# Mutating a nanobody against a Lactobacillaceae cysteine desulfurase

The starting design is a 126-residue nanobody (VHH) whose three CDR loops rest against a cysteine desulfurase from Lactobacillaceae, mainly along a helix and the C-terminal stretch that follows it.

Target sequence, possibly one domain of the protein: MAYSKETTLKGDTVTYTLSPAAKKFALKDVGFNETKRGNFVLERGLDPDSPYNPKVTLKITVDADLTGFWMKALTSNGLHEVNIFELPESKGMVEQFRYNMNAMIERDILMPVAD

Starting nanobody: QVQLQESGGGLVQAGGSLRLSCAASGNTKRITATGWYRQAPGKERELVASIKSDGRTKYADSVKGRFTISRDNAKNTVYLQMNSLKPEDTAVYYCAAKVLPLGGGRGTDYSKHTYWGQGTQVTVSS

All structures and mutation effects here are predictions from a structural model, unconfirmed by experiment.

In CDR1, Lys29 forms a salt bridge with target Asp108, Arg30 hydrogen-bonds to target Asn102, and Thr32 lies along the target's C-terminal stretch. CDR2 meets the same stretch through Lys52 and Ser53, while its Arg56 pairs with target Glu6. In CDR3, Leu100 sits against target Val14 and Pro112, Leu102 against target Tyr99 and Asn102, and Tyr110 against target Ala114.

Every mutation is in the nanobody. Each candidate is built from, and compared with, the best design so far, called the parent sequence.

## Arg30→Tyr, Thr32→Ser and Asp54→Asn

Arg30 starts out bonded to target Asn102, and Thr32 touches target Pro112, Val113 and Ala114. Asp54 rests on target Val113, near the like charge of target Glu6. Together, the mutations are predicted to be beneficial, and this candidate becomes the parent sequence.

The nanobody shifts. Tyr30 lies across target Asn102, Ile105 and Glu106, hydrogen-bonding to the last. Ser32 keeps the threonine's partners, and Asn54 hydrogen-bonds to target Glu6. Broader coverage of the helix and relief of charge repulsion may both help, but their contributions cannot be separated.

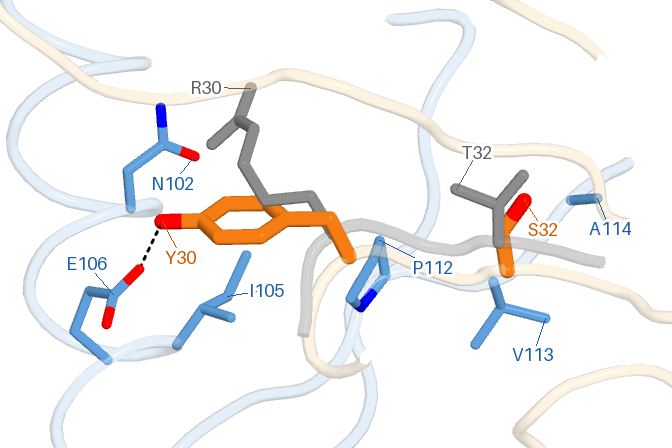
Thr32→Ser and Arg30→Tyr, with old side chains in gray, new ones in orange, and target residues including Asn102, Glu106 and Pro112 in blue. The close-ups each come from a single predicted structure, whose polar contacts are dashed; the text follows the consensus of the predictions, so the two can differ.

## Tyr30→Ser

Serine keeps a hydroxyl but removes the ring that covers target Asn102, Ile105 and Glu106. The mutation is predicted to be strongly deleterious. The model finds no reliable placement for this candidate, so its contacts cannot be read. Serine is probably too short and polar to cover that face of the helix.

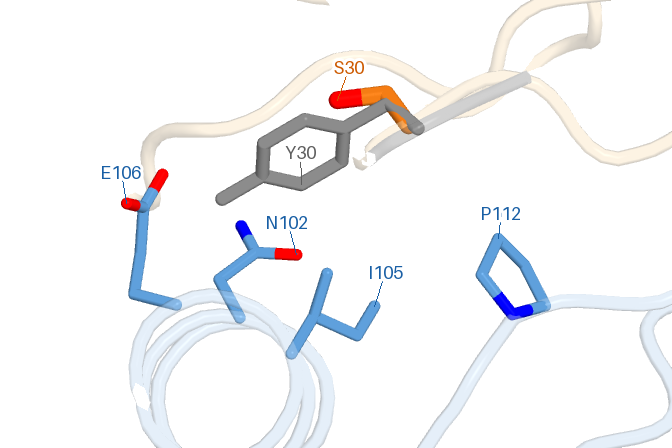
Tyr30→Ser beside target Asn102, Ile105, Glu106 and Pro112.

## Ile31→Leu

Ile31 only grazes target Pro112, and leucine is the same size with its branch farther from the backbone. The predicted effect is deleterious.

Leu31 is just as peripheral, but the nanobody moves. Ser32 loses target Pro112 and Lys52 loses target Ala114, although binder Arg106 gains a hydrogen bond to the backbone of target Phe85. Isoleucine may help shape CDR1 and so position its neighbours.

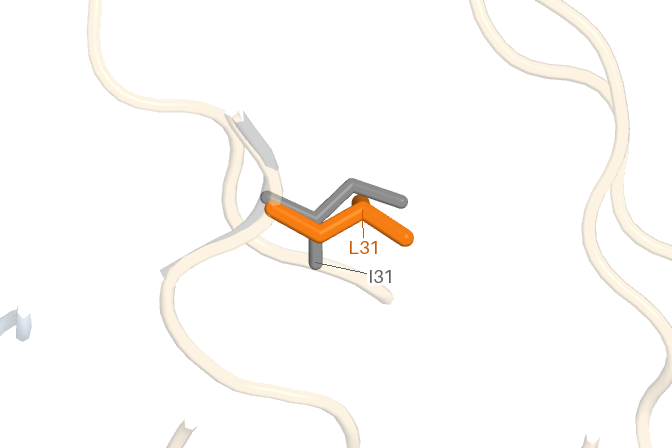
Ile31→Leu, with no target residue near enough to be drawn.

## Tyr30→Val and Pro101→Leu

Tyr30 spans the target helix, while Pro101 in CDR3 makes only glancing contact with target Asn102. This pair is predicted to be deleterious.

Val30 scarcely reaches target Ile105 and Pro112, and Leu101 has no stable partner. Binder Tyr110 picks up target Thr13 and Val14, but Ser32 and Lys52 lose contacts along the target's C-terminal stretch. The missing ring, the loss of proline's backbone constraint, or both could be responsible.

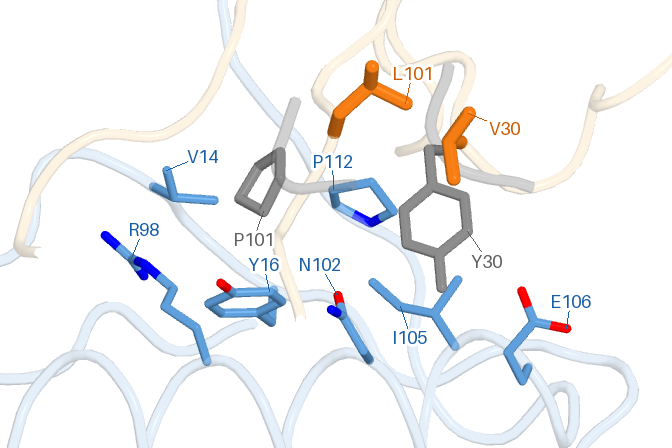
Tyr30→Val and Pro101→Leu among target residues including Arg98, Asn102, Ile105 and Pro112.

## Tyr30→Gln, Ser32→Phe and Leu102→Ala

In the parent sequence, Tyr30 covers the target helix, Ser32 lies against target Pro112 through Ala114, and binder Leu102 brushes target Asn102. The combination is predicted to be strongly deleterious. No dependable binding arrangement emerges. Phenylalanine may crowd position 32 while glutamine gives up aromatic packing, but no single mutation can be blamed.

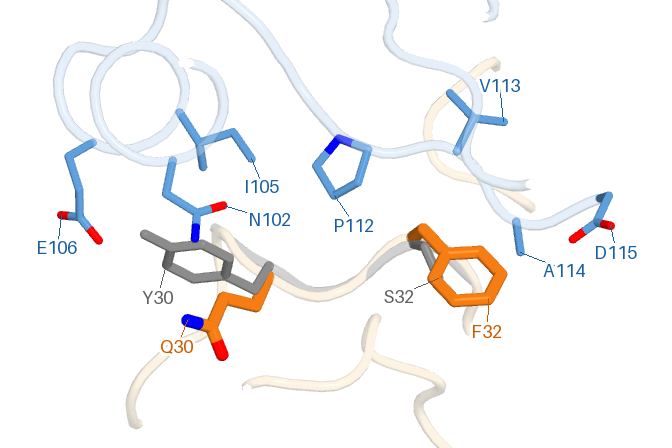
Ser32→Phe and Tyr30→Gln, overlaid on the parent's pose, near target Asn102, Ile105, Glu106 and Pro112 through Asp115.

## Ile31→Tyr

A large aromatic side chain replaces Ile31, which has only marginal contact with target Pro112. The prediction is strongly deleterious, and the candidate cannot be placed on the target with confidence. Taken with the leucine result, this suggests that the loop depends on isoleucine's particular shape, even though the residue hardly meets the target.

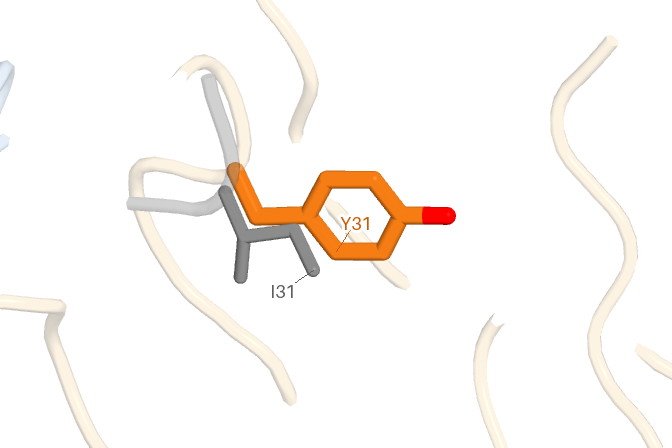
Ile31→Tyr, with no target residue within drawing distance.

## Lys112→Phe

Binder Lys112, in CDR3, forms a salt bridge with target Asp115. Exchanging it for phenylalanine is predicted to be beneficial, and the mutation is carried forward.

The ring settles against target Pro112 and Ala114, while Tyr30 loses target Asn102 and Lys52 loses its packing against target Ala114. Covering these nonpolar side chains is plausibly worth more than a charge pair at the chain's end, where water is likely to compete.

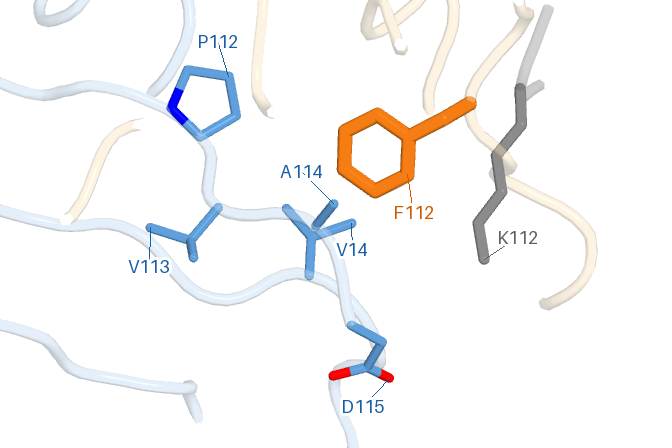
Lys112→Phe beside target Val14 and Pro112 through Asp115.

## Lys29→Tyr

Lys29 pairs with target Asp108 and hydrogen-bonds to the backbone of target Glu106. Tyrosine here is predicted to be strongly deleterious.

The ring merely skims target Ile105, Glu106, Asp108 and Pro112. Tyr30 and Lys52 regain their earlier packing, and binder Arg106 loses target Glu95. The likely cost is the loss of lysine's charged amino group, which suits both an acidic side chain and a backbone carbonyl.

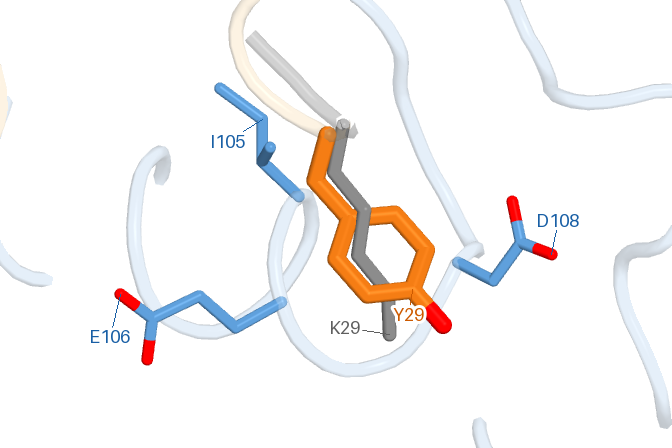
Lys29→Tyr near target Ile105, Glu106 and Asp108.

## Tyr30→Phe and Lys52→Gly

Tyr30 touches target Ile105 and hydrogen-bonds to target Glu106. Lys52 rests on target Val113 and bonds to the backbone of target Ala114 and Asp115. The double mutation is predicted to be beneficial and gives the new parent sequence.

Phe30 covers target Asn102, Ile105 and Glu106 without a hydrogen bond, Gly52 makes no lasting contact, and binder Arg106 loses target Glu95. These contacts do not readily explain the gain, though glycine might let CDR2 settle more comfortably.

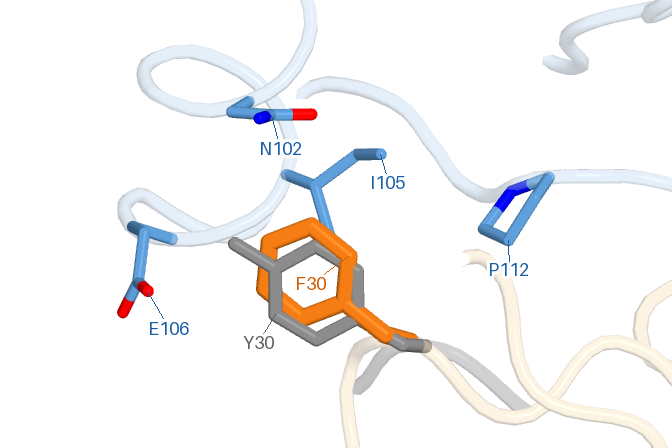
Tyr30→Phe against target Asn102, Ile105, Glu106 and Pro112.

## Ser32→Thr, Ser53→Thr and Phe112→Lys

All three residues meet the target's C-terminal stretch: Ser32 along Pro112 through Ala114, Ser53 at Met111 and the Pro112 backbone, and binder Phe112 at Pro112 and Ala114. This candidate is predicted to be strongly deleterious.

Thr32 keeps the same partners, and Thr53 keeps its hydrogen bond but loses target Met111. Lys112 finds no steady partner, not even its former salt bridge. Losing the ring probably contributes, and the added methyl groups may too.

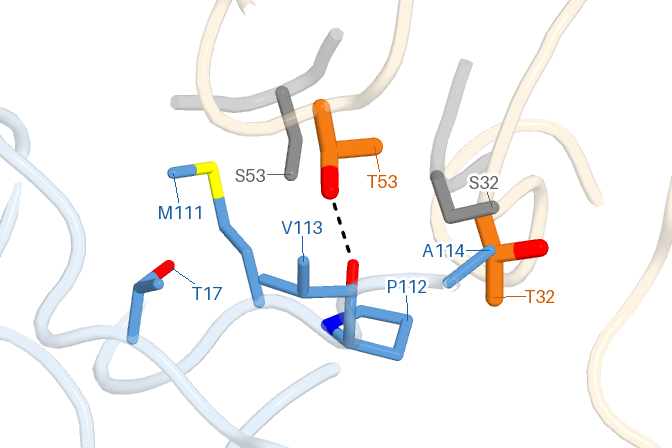
Ser32→Thr and Ser53→Thr with target Thr17 and Met111 through Ala114.

## Phe30→Tyr

This mutation returns a hydroxyl to the ring lying on target Asn102, Ile105 and Glu106. It is predicted to be neutral, so the parent sequence keeps Phe30.

The packing persists and the hydrogen bond to target Glu106 returns, perhaps only repaying the cost of taking both groups out of water. Because the two rings perform alike, the earlier gain from the double mutation appears to come from Lys52→Gly.

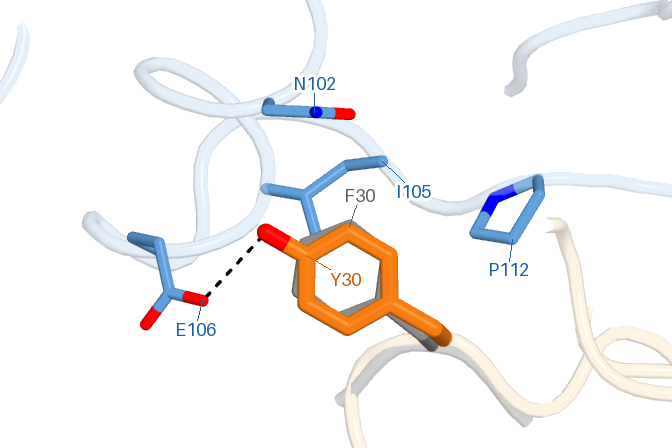
Phe30→Tyr alongside target Asn102, Ile105, Glu106 and Pro112.

## Tyr110→Gln

Binder Tyr110 now leans on target Arg98. Glutamine is predicted to be neutral and is not retained. It stays against that arginine and adds a hydrogen bond, which may roughly compensate for the lost aromatic surface.

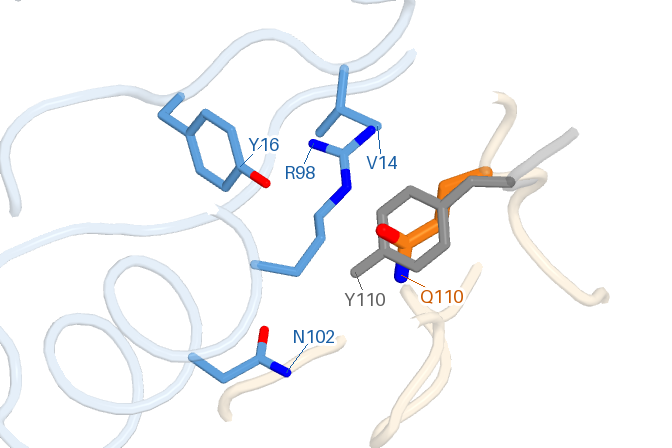
Tyr110→Gln near target Val14, Tyr16, Arg98 and Asn102.

## Lys29→Ile, Phe30→Ser and Gly104→Glu

Lys29 engages target Glu106 and Asp108, Phe30 covers the adjoining helix, and binder Gly104 lightly touches target Glu95 and Arg98. The predicted result is strongly deleterious.

Ile29 and Ser30 make only faint contact, and Glu104 has no stable partner. CDR3 gains packing through Lys98 and Leu102, but its Leu100 loses target Val14. Weakening two CDR1 anchors at once is the likely cause, in line with the single mutations at those positions.

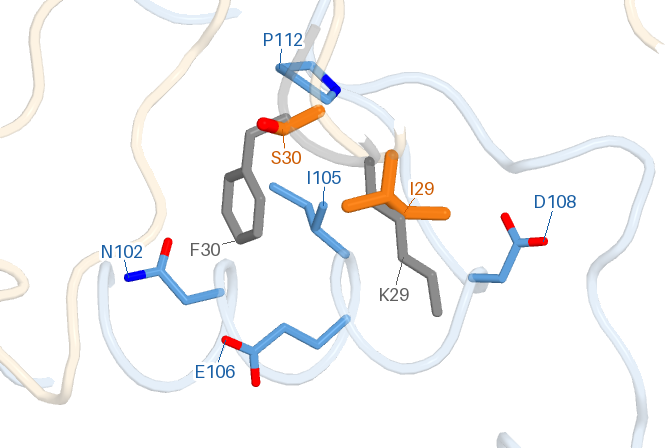
Lys29→Ile and Phe30→Ser with target Asn102, Ile105, Glu106, Asp108 and Pro112.

## Lys29→Leu

Leucine offers a hydrocarbon chain in place of the lysine that bonds to target Asp108 and the Glu106 backbone. The mutation is predicted to be deleterious. Leu29 still rests against target Glu106, but both polar interactions disappear, suggesting that packing alone cannot replace them.

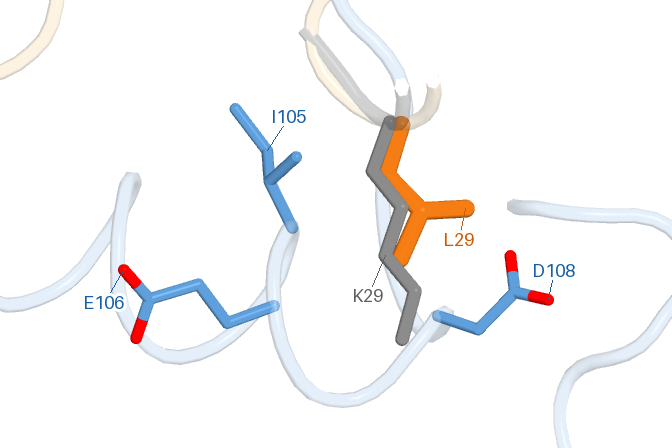
Lys29→Leu beside target Ile105, Glu106 and Asp108.

## Ser32→Val

Ser32 sits against target Pro112, Val113 and Ala114, all nonpolar residues. Valine at this position is predicted to be deleterious.

Val32 touches the same residues, but Ser53 loses target Met111 and binder Phe112 loses target Pro112. The branched side chain may act as a wedge that lifts other residues off the target. A need for small size would also fit the candidates carrying threonine or phenylalanine here.

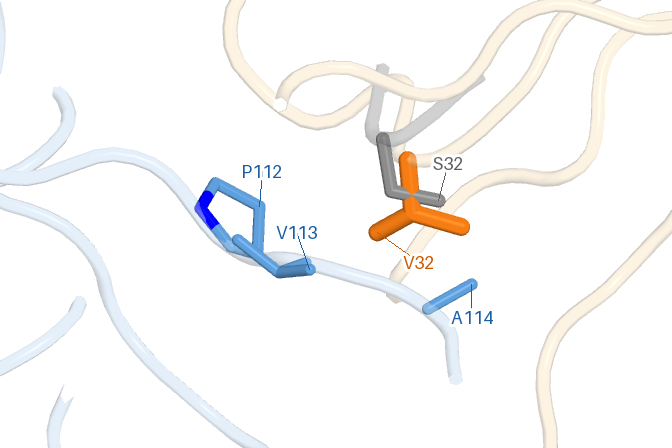
Ser32→Val against target Pro112, Val113 and Ala114.

## Leu100→Phe

Binder Leu100 nestles against target Val14 and Pro112. Enlarging it to phenylalanine is predicted to be deleterious. The ring keeps both partners, so the contacts leave the result unexplained. A flat, rigid ring may simply fit this patch less well than leucine.

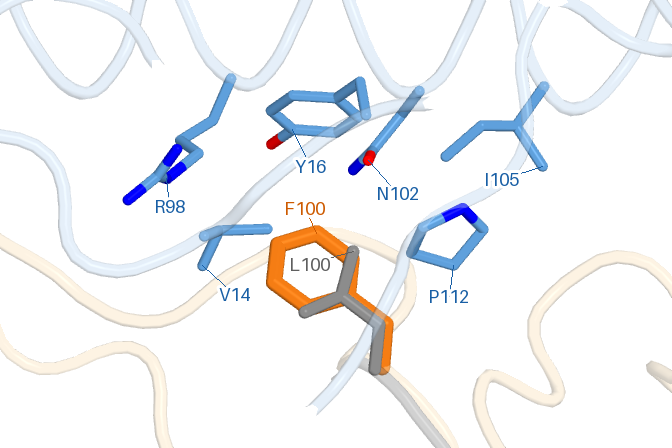
Leu100→Phe among target residues including Val14, Tyr16, Ile105 and Pro112.

## The resulting design and what the target favors

The best design is the candidate that introduces Tyr30→Phe and Lys52→Gly. Relative to the start, it carries Arg30→Phe, Thr32→Ser, Lys52→Gly, Asp54→Asn and Lys112→Phe. Together these are predicted to be strongly beneficial, with moderate confidence in the modelled interface.

Final nanobody: QVQLQESGGGLVQAGGSLRLSCAASGNTKFISATGWYRQAPGKERELVASIGSNGRTKYADSVKGRFTISRDNAKNTVYLQMNSLKPEDTAVYYCAAKVLPLGGGRGTDYSFHTYWGQGTQVTVSS

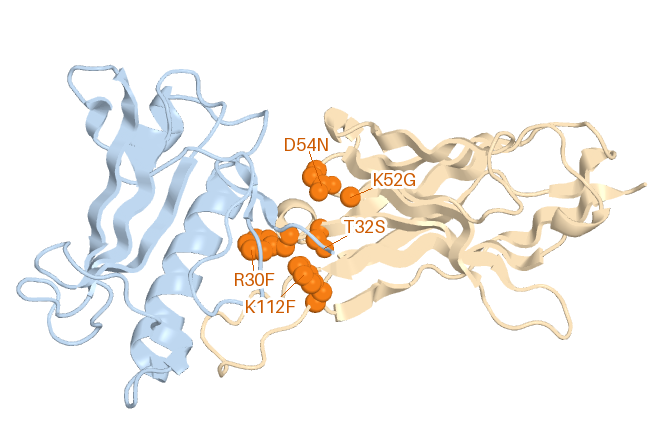
The whole final complex, with the target in pale blue, the nanobody in pale orange and side chains that differ from the start as orange spheres.

Along the target helix and the loop after it, the predictions favor two CDR1 anchors: lysine at position 29 for target Asp108 and the Glu106 backbone, and phenylalanine or tyrosine at 30 across target Asn102, Ile105 and Glu106. Around target Pro112, they favor hydrophobic cover from binder Leu100 and Phe112, with a small serine at 32. The best design also hydrogen-bonds to the target backbone through Ser53 and meets target Glu6 with an uncharged Asn54, although neither position is tested alone. Glycine appears preferable to lysine at 52, while 110 accepts tyrosine or glutamine.

The predictions argue against hydrophobic or aromatic replacements at binder position 29, small side chains at 30, and extra bulk at 32 or 100. They also favor keeping Ile31, which seems to support the interface while making almost no contact of its own.